Q: The target is large ribosomal subunit protein uL29 from Natranaerobius thermophilus.

Target sequence: MKAKEIREMTNRELEAKLDELKEELFNLRFQVATGQIENPMRLKQVRKDIARVKTILRERELNIS

Starting minibinder sequence: SPETEREAREAAKEWLALVLDYLADKLRGKTVEEKQEIVRKTMAKLRRIAAAFVAKRPEGERERLSELFGIAIDLVEAELLRIVSQ

Here is the predicted structure of the unmutated complex.
């Protein structure tokens, strides 16, 4: 995901996306554990996207009063 | 085969940790029956992913990989159901 895509999403959309990314990460980790993954770059990208989404959700949470 | 079974048990330990980490938030606040259903649905998904992967492998590898994944996933499911039923 690109940073501007994330900034344009609501917290509800980001929470849903986070769940989606966690499912993808689980599926990819399972594929690695079972022997082969066709796109190892996707695993790295998904981890980065999760971190970005979590950071933005936390930043928005801290700004909520 | 004994070699495949040993590999399956080793894989099951790693996969159990992966599945528990994935399920941590999904199981919070659920009844035993709800947890069991979530576990079964998750394991059905893993079986589908494993089957799709095996289908893409060379024919000579399919029987062994199917046995390996079958044993490992069965072990993970049994342990998860035991954990959530306590």
């Amino acid at each position: 995901m690109k940073a501007k895509e994330i900034r344009e999403m609501t917290n509800r959309e980001l929470e849903a996306k986070l769940d989606e990314l966690k499912e993808e990460l689980f599926n990819l980790r399972f594929q690695v554990a079972t022997g082969q993954i066709e796109n190892p770059m996707r695993l790295k990208q998904v981890r980065k996207d999760i971190a970005r989404v979590k950071t933005i959700l936390r930043e928005r949470e801290l700004n909520i009063s | 085969s004994p070699e495949t079974e040993r590999e399956a048990r080793e894989a099951a330990k790693e996969w159990l940790a992966l599945v528990l980490d994935y399920l941590a938030d999904k199981l919070r606040g659920k009844t035993v029956e709800e947890k069991q259903e979530i576990v079964r649905k998750t394991m059905a998904k893993l079986r589908r992913i494993a089957a799709a992967f095996v289908a893409k492998r060379p024919e000579g590898e399919r029987e062994r990989l199917s046995e390996l994944f079958g044993i490992a996933i069965d072990l993970v499911e049994a342990e998860l159901l035991r954990i959530v039923s306590q």

A: Every structure and binding outcome here is computed, not measured in an experiment.

Q: How does Trp15Asn, in the binder's first helix, fare?

A: The starting design has no reliable pose on the target, so Trp15 has no known partners. The variant scores below the start and cannot be placed reliably either. Losing a large aromatic surface may be the cost, but there are no contacts to confirm it.

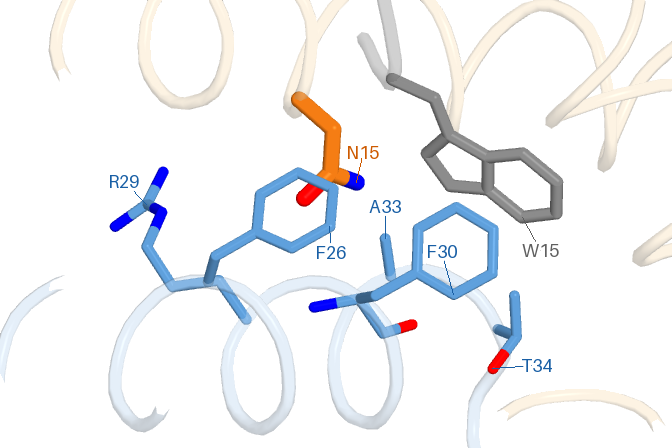
Trp15Asn, with the old side chain in gray, the new one in orange, and target Phe26, Arg29, Phe30, Ala33 and Thr34 in blue. Throughout, dashed lines are the polar contacts of just the one model drawn; the text goes by what most predictions agree on, which may be fewer bonds.

Q: What about Tyr22Met, further along that helix?

A: The partners of Tyr22 are equally uncertain. This variant is inferior by the score, so the start remains the incumbent. The pose stays unresolved, and it is only a guess that flexible methionine lacks something the tyrosine ring provides.

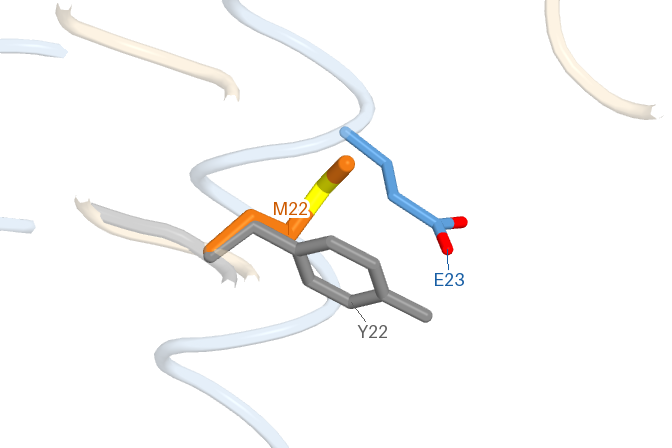
Tyr22Met near target Glu23, with the old binder overlaid on the new pose.

Q: And Ile49Phe, in the second helix?

A: Ile49 has no dependable contacts to compare. The variant scores about level with the incumbent and is not kept. Exchanging a branched side chain for an aromatic one leaves the placement in doubt.

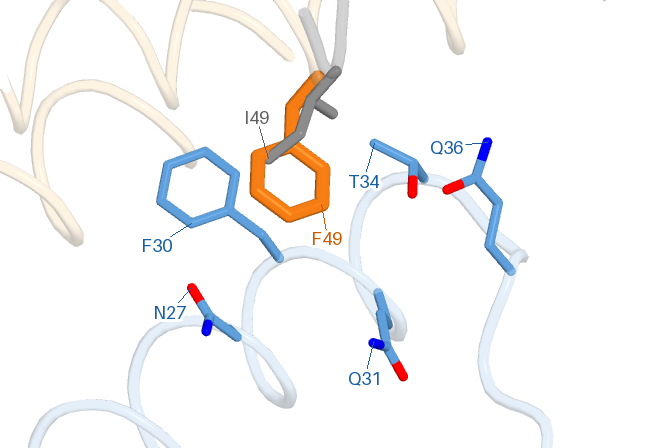
Ile49Phe among target Asn27, Phe30, Gln31, Thr34 and Gln36, with the old binder overlaid on the new pose.

Q: What does Val19Phe do in the first helix?

A: What Val19 touches is likewise unknown, and the replacement scores below the incumbent. A ring may be too bulky here, though without a trustworthy pose that is speculation.

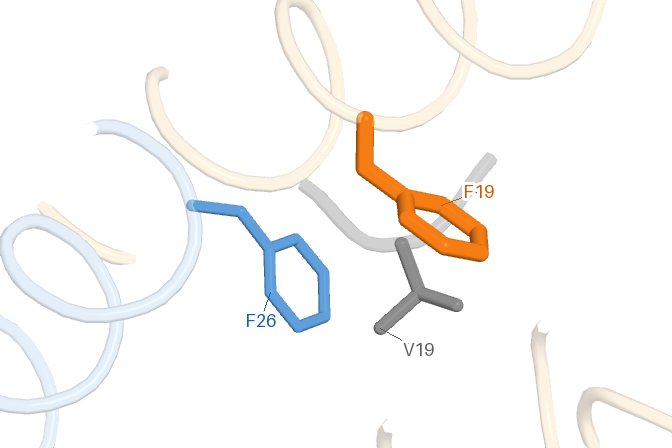
Val19Phe beside target Phe26.

Q: How does Leu46Met, in the second helix, compare?

A: Leu46 has no assignable partners. The variant is superior by the score and becomes the incumbent. The binder now has a credible pose, with Met46 resting against Phe26 and Phe30 on a target helix. Methionine is longer and more flexible than leucine, which probably helps it fit against both rings.

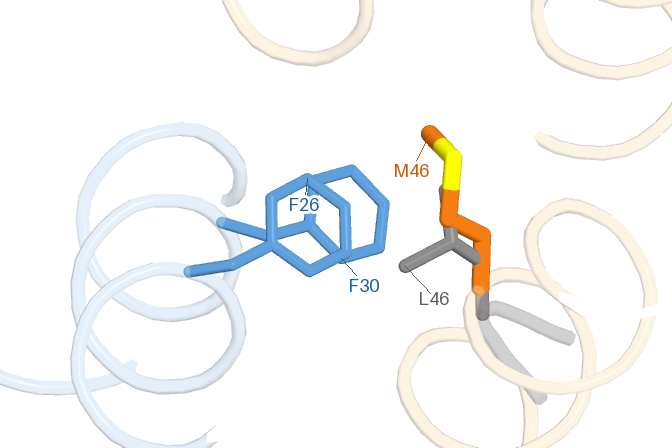
Leu46Met with target Phe26 and Phe30.

Q: With Met46 in place, what comes of Trp15Phe?

A: In the incumbent, Trp15 lies against target Phe30 and Thr34. The variant scores far below it, and the pose becomes uncertain again. Since neither asparagine nor phenylalanine substitutes, this position seems to need the size or shape of tryptophan's double ring.

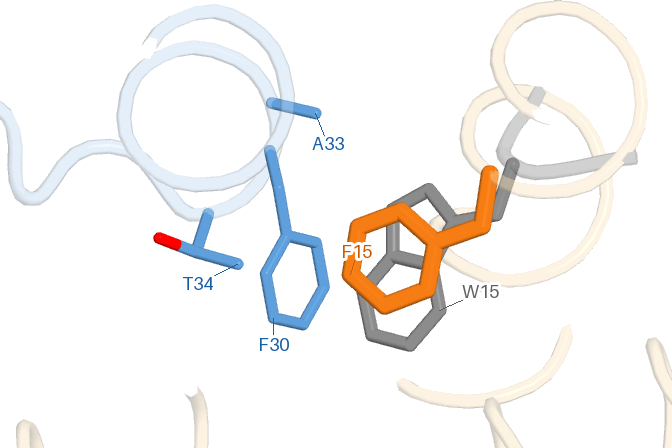
Trp15Phe with target Phe30, Ala33 and Thr34.

Q: What about Ile73Leu, in the third helix?

A: Ile73 makes no consistent contact with the target. The replacement scores above the incumbent and is carried forward with Met46. Leu73 only grazes target Phe30, which hardly explains the gain. Leucine generally suits helices better than isoleucine, so the benefit may lie within the binder's own fold.

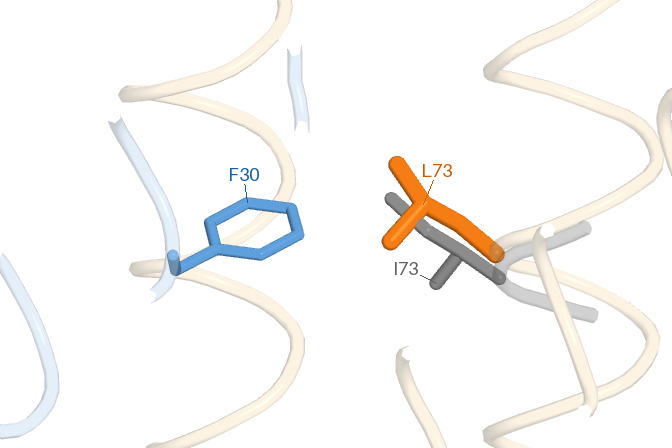
Ile73Leu near target Phe30.

Q: How does Phe53Tyr fare in the second helix?

A: Phe53 sits against Gly35 and Gln36 in a target loop. The score is essentially unchanged, and the incumbent stands. Tyr53 meets the same two residues, so its added hydroxyl appears to contribute little.

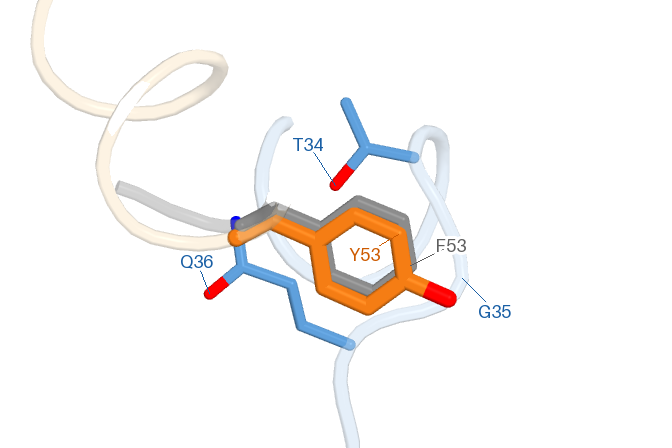
Phe53Tyr beside target Thr34, Gly35 and Gln36.

Q: And Ile49Gln, one helical turn away?

A: Ile49 contacts target Asn27, Phe30 and Gln31. The variant roughly ties with the incumbent and is not adopted. Of those partners, Gln49 keeps only Phe30. Binder Thr42, Lys45 and Phe53 also stop packing against target Phe26, Glu23 and Gly35, respectively. The contacts do not explain why these losses cost so little.

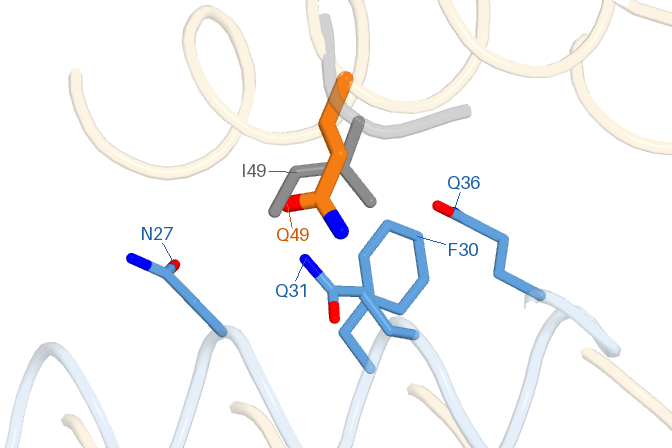
Ile49Gln with target Asn27, Phe30, Gln31 and Gln36.

Q: What happens with Phe69Leu, in the third helix?

A: Phe69 leans on target Thr34. By the score the variant is far inferior, and it has no dependable pose. Leucine is still hydrophobic, so the ring's reach or shape probably matters, either for meeting the target or for bracing the binder's helices.

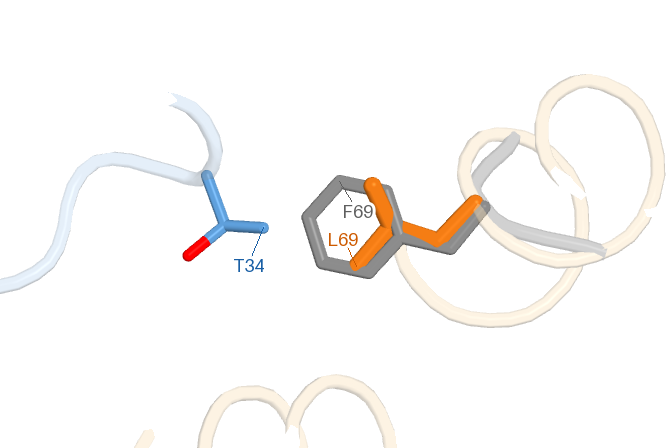
Phe69Leu near target Thr34, with the variant overlaid on the earlier design's pose.

Q: Back in the first helix, what does Tyr22Asp do?

A: Tyr22 now spans target Lys22, Glu23 and Phe26. This replacement scores far below the incumbent, and the binder can no longer be placed with confidence. Aspartate removes the ring and may put a negative charge near target Glu23. Neutral methionine also falls short, which suggests that the missing ring is the shared problem.

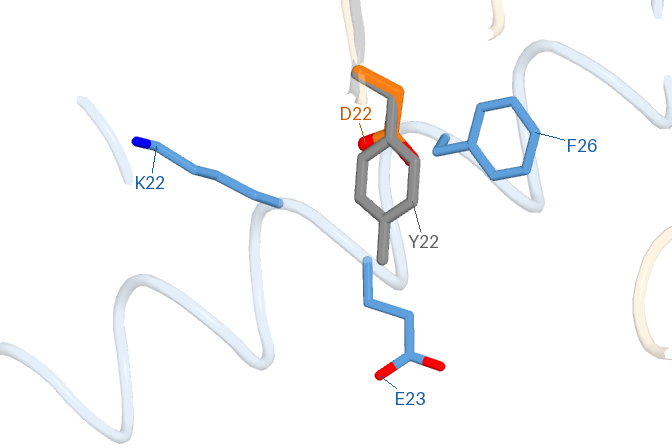
Tyr22Asp with target Lys22, Glu23 and Phe26, overlaid on the earlier design's pose.

Q: How about Thr42Tyr, in the second helix?

A: Thr42 touches target Phe26. The variant is much inferior by the score and loses its defined pose. Binder Tyr22 and Met46 already adjoin that same target ring, so there may be no room for another large side chain.

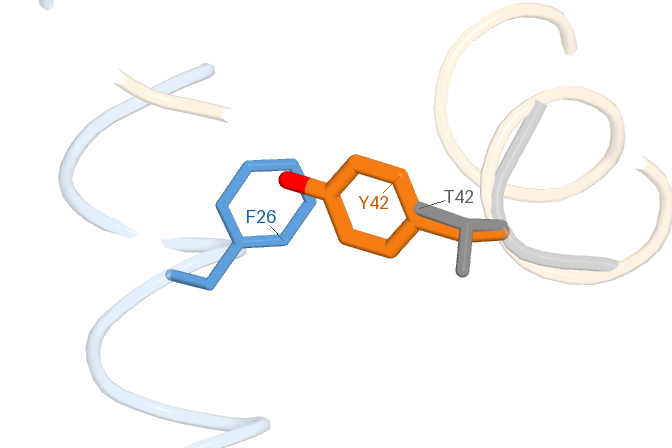
Thr42Tyr beside target Phe26, overlaid on the earlier design's pose.

Q: What is the result of Phe53Gln?

A: Phe53 still rests on target Gly35 and Gln36. The variant scores above the incumbent and takes its place. Gln53 contacts target Thr34 and forms a hydrogen bond to the backbone of target Gln36. Meanwhile, binder Lys45 gives up packing against target Glu23 and gains packing and a hydrogen bond with target Asn27. Removing a bulky ring beside the loop may let the second helix settle more favorably.

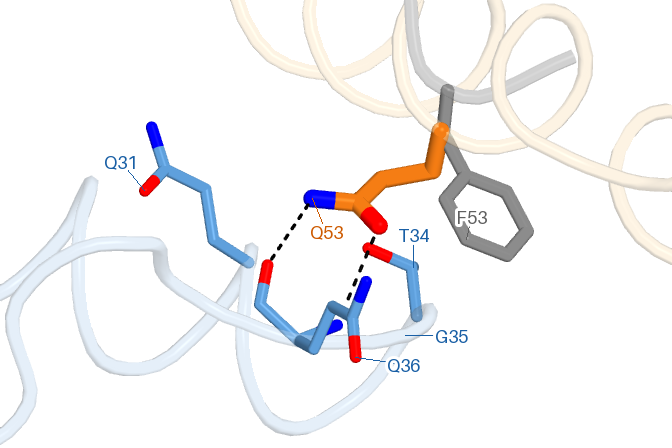
Phe53Gln among target Gln31, Thr34, Gly35 and Gln36.

Q: On that background, how does Lys45Arg compare?

A: Lys45 forms a salt bridge with target Glu23, lies against target Phe26 and Asn27, and hydrogen-bonds to the latter. The two designs score about the same, so lysine stays. Arg45 keeps the salt bridge and hydrogen bond while its packing shifts to Glu23. Either long, positive side chain seems able to serve these polar partners.

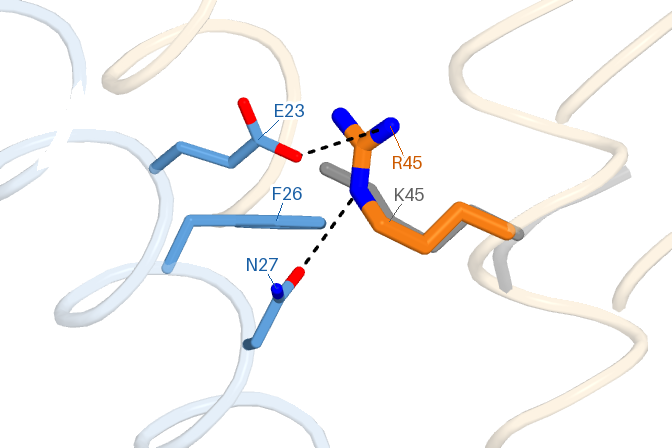
Lys45Arg with target Glu23, Phe26 and Asn27.

Q: And Lys45Leu?

A: It replaces the same lysine, with its links to target Glu23, Phe26 and Asn27. This variant scores below the incumbent. Leu45 retains only packing against Asn27, and a new salt bridge between binder Lys56 and target Glu38 does not make up the difference. Taken with arginine, this suggests that charge and hydrogen bonding matter at position 45.

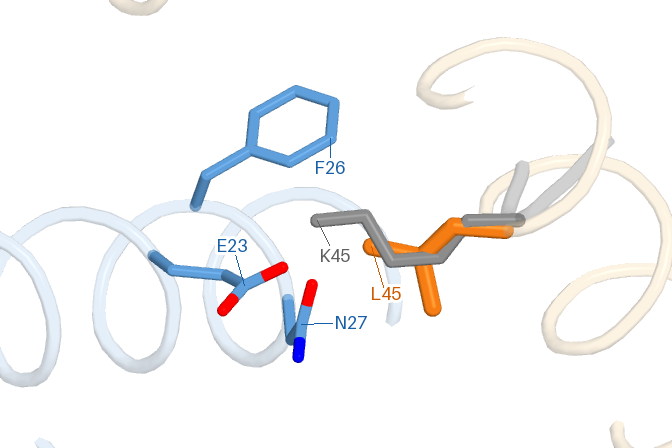
Lys45Leu with target Glu23, Phe26 and Asn27.

Q: What does Gln53Ala do?

A: Gln53 touches target Thr34 and bonds to the backbone of target Gln36. The score hardly moves, and the incumbent keeps glutamine. Ala53 sits against Gln36, which gains hydrogen bonds with binder Lys56 and the backbone of binder Ile49. Glutamine's own hydrogen bond therefore looks replaceable, and what it shares with alanine is the absence of a bulky ring.

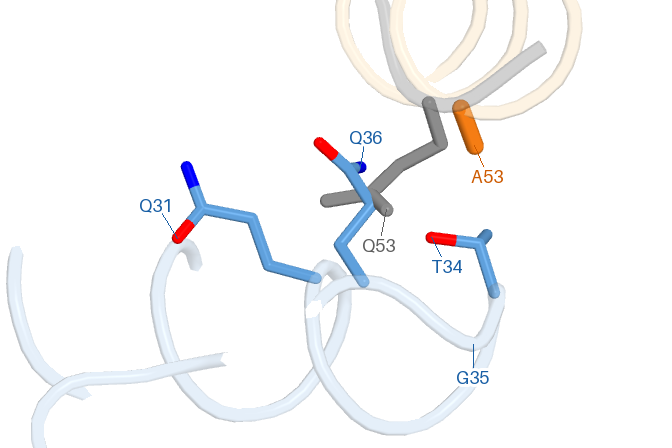
Gln53Ala among target Gln31, Thr34, Gly35 and Gln36.

Q: How does Leu18Ala fare in the first helix?

A: Leu18 nestles among target Phe26, Arg29 and Phe30. The variant scores far below the incumbent. Ala18 only brushes Phe26, and binder Lys45 loses its hydrogen bond to target Asn27. Trimming leucine to a methyl group probably leaves a gap in the hydrophobic center of the interface.

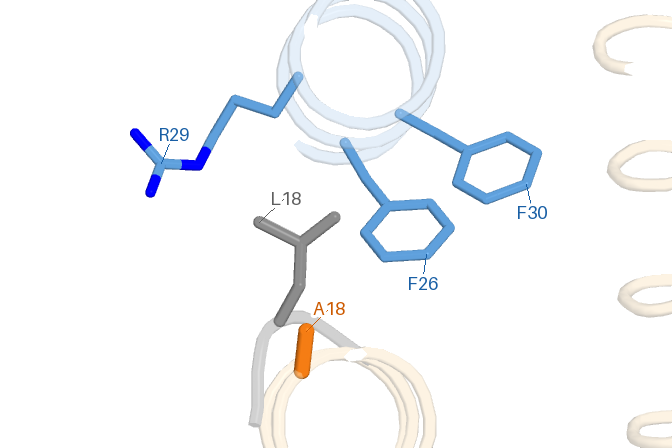
Leu18Ala with target Phe26, Arg29 and Phe30.

Q: Which design ranks highest overall?

A: The one carrying Leu46Met+Phe53Gln+Ile73Leu. It scores far above the start, and its interface is predicted with confidence.

Final sequence: SPETEREAREAAKEWLALVLDYLADKLRGKTVEEKQEIVRKTMAKMRRIAAAQVAKRPEGERERLSELFGIALDLVEAELLRIVSQ

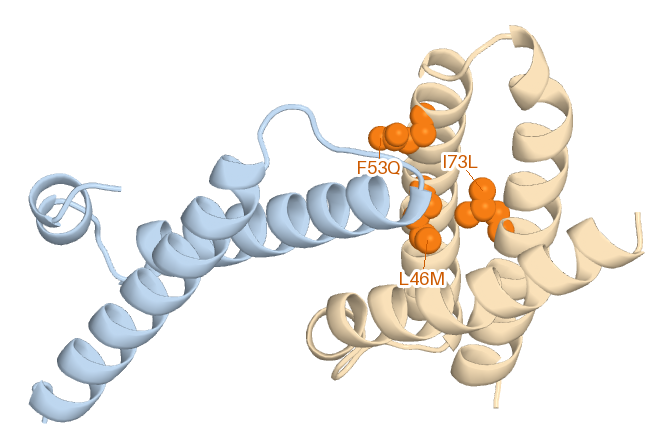
The whole final complex, with the target in pale blue, the binder in pale orange and the side chains that differ from the start as orange spheres.

Q: What does this target want from a binder?

A: The predictions favor a close hydrophobic fit around target Phe26 and Phe30, supplied by binder Trp15, Leu18, Tyr22 and a flexible Met46, with Phe69 reaching target Thr34. Leucine is preferred to isoleucine at binder position 73, despite minimal contact.

Around that center, they favor lysine or arginine at binder position 45, facing target Glu23 and Asn27, and glutamine or alanine over an aromatic ring at position 53, beside the target loop. Binder Asp21 and Asp25 form modelled salt bridges with target Arg29 and Lys22, respectively, though no variant tests them. Binder position 49 appears tolerant.

The replacements to avoid, by these predictions, are those that shrink binder Trp15, Leu18, Tyr22 or Phe69, exchange the positive side chain at 45 for a hydrophobic one, or put a large ring in place of the small Val19 or Thr42, both of which touch target Phe26 in the final model.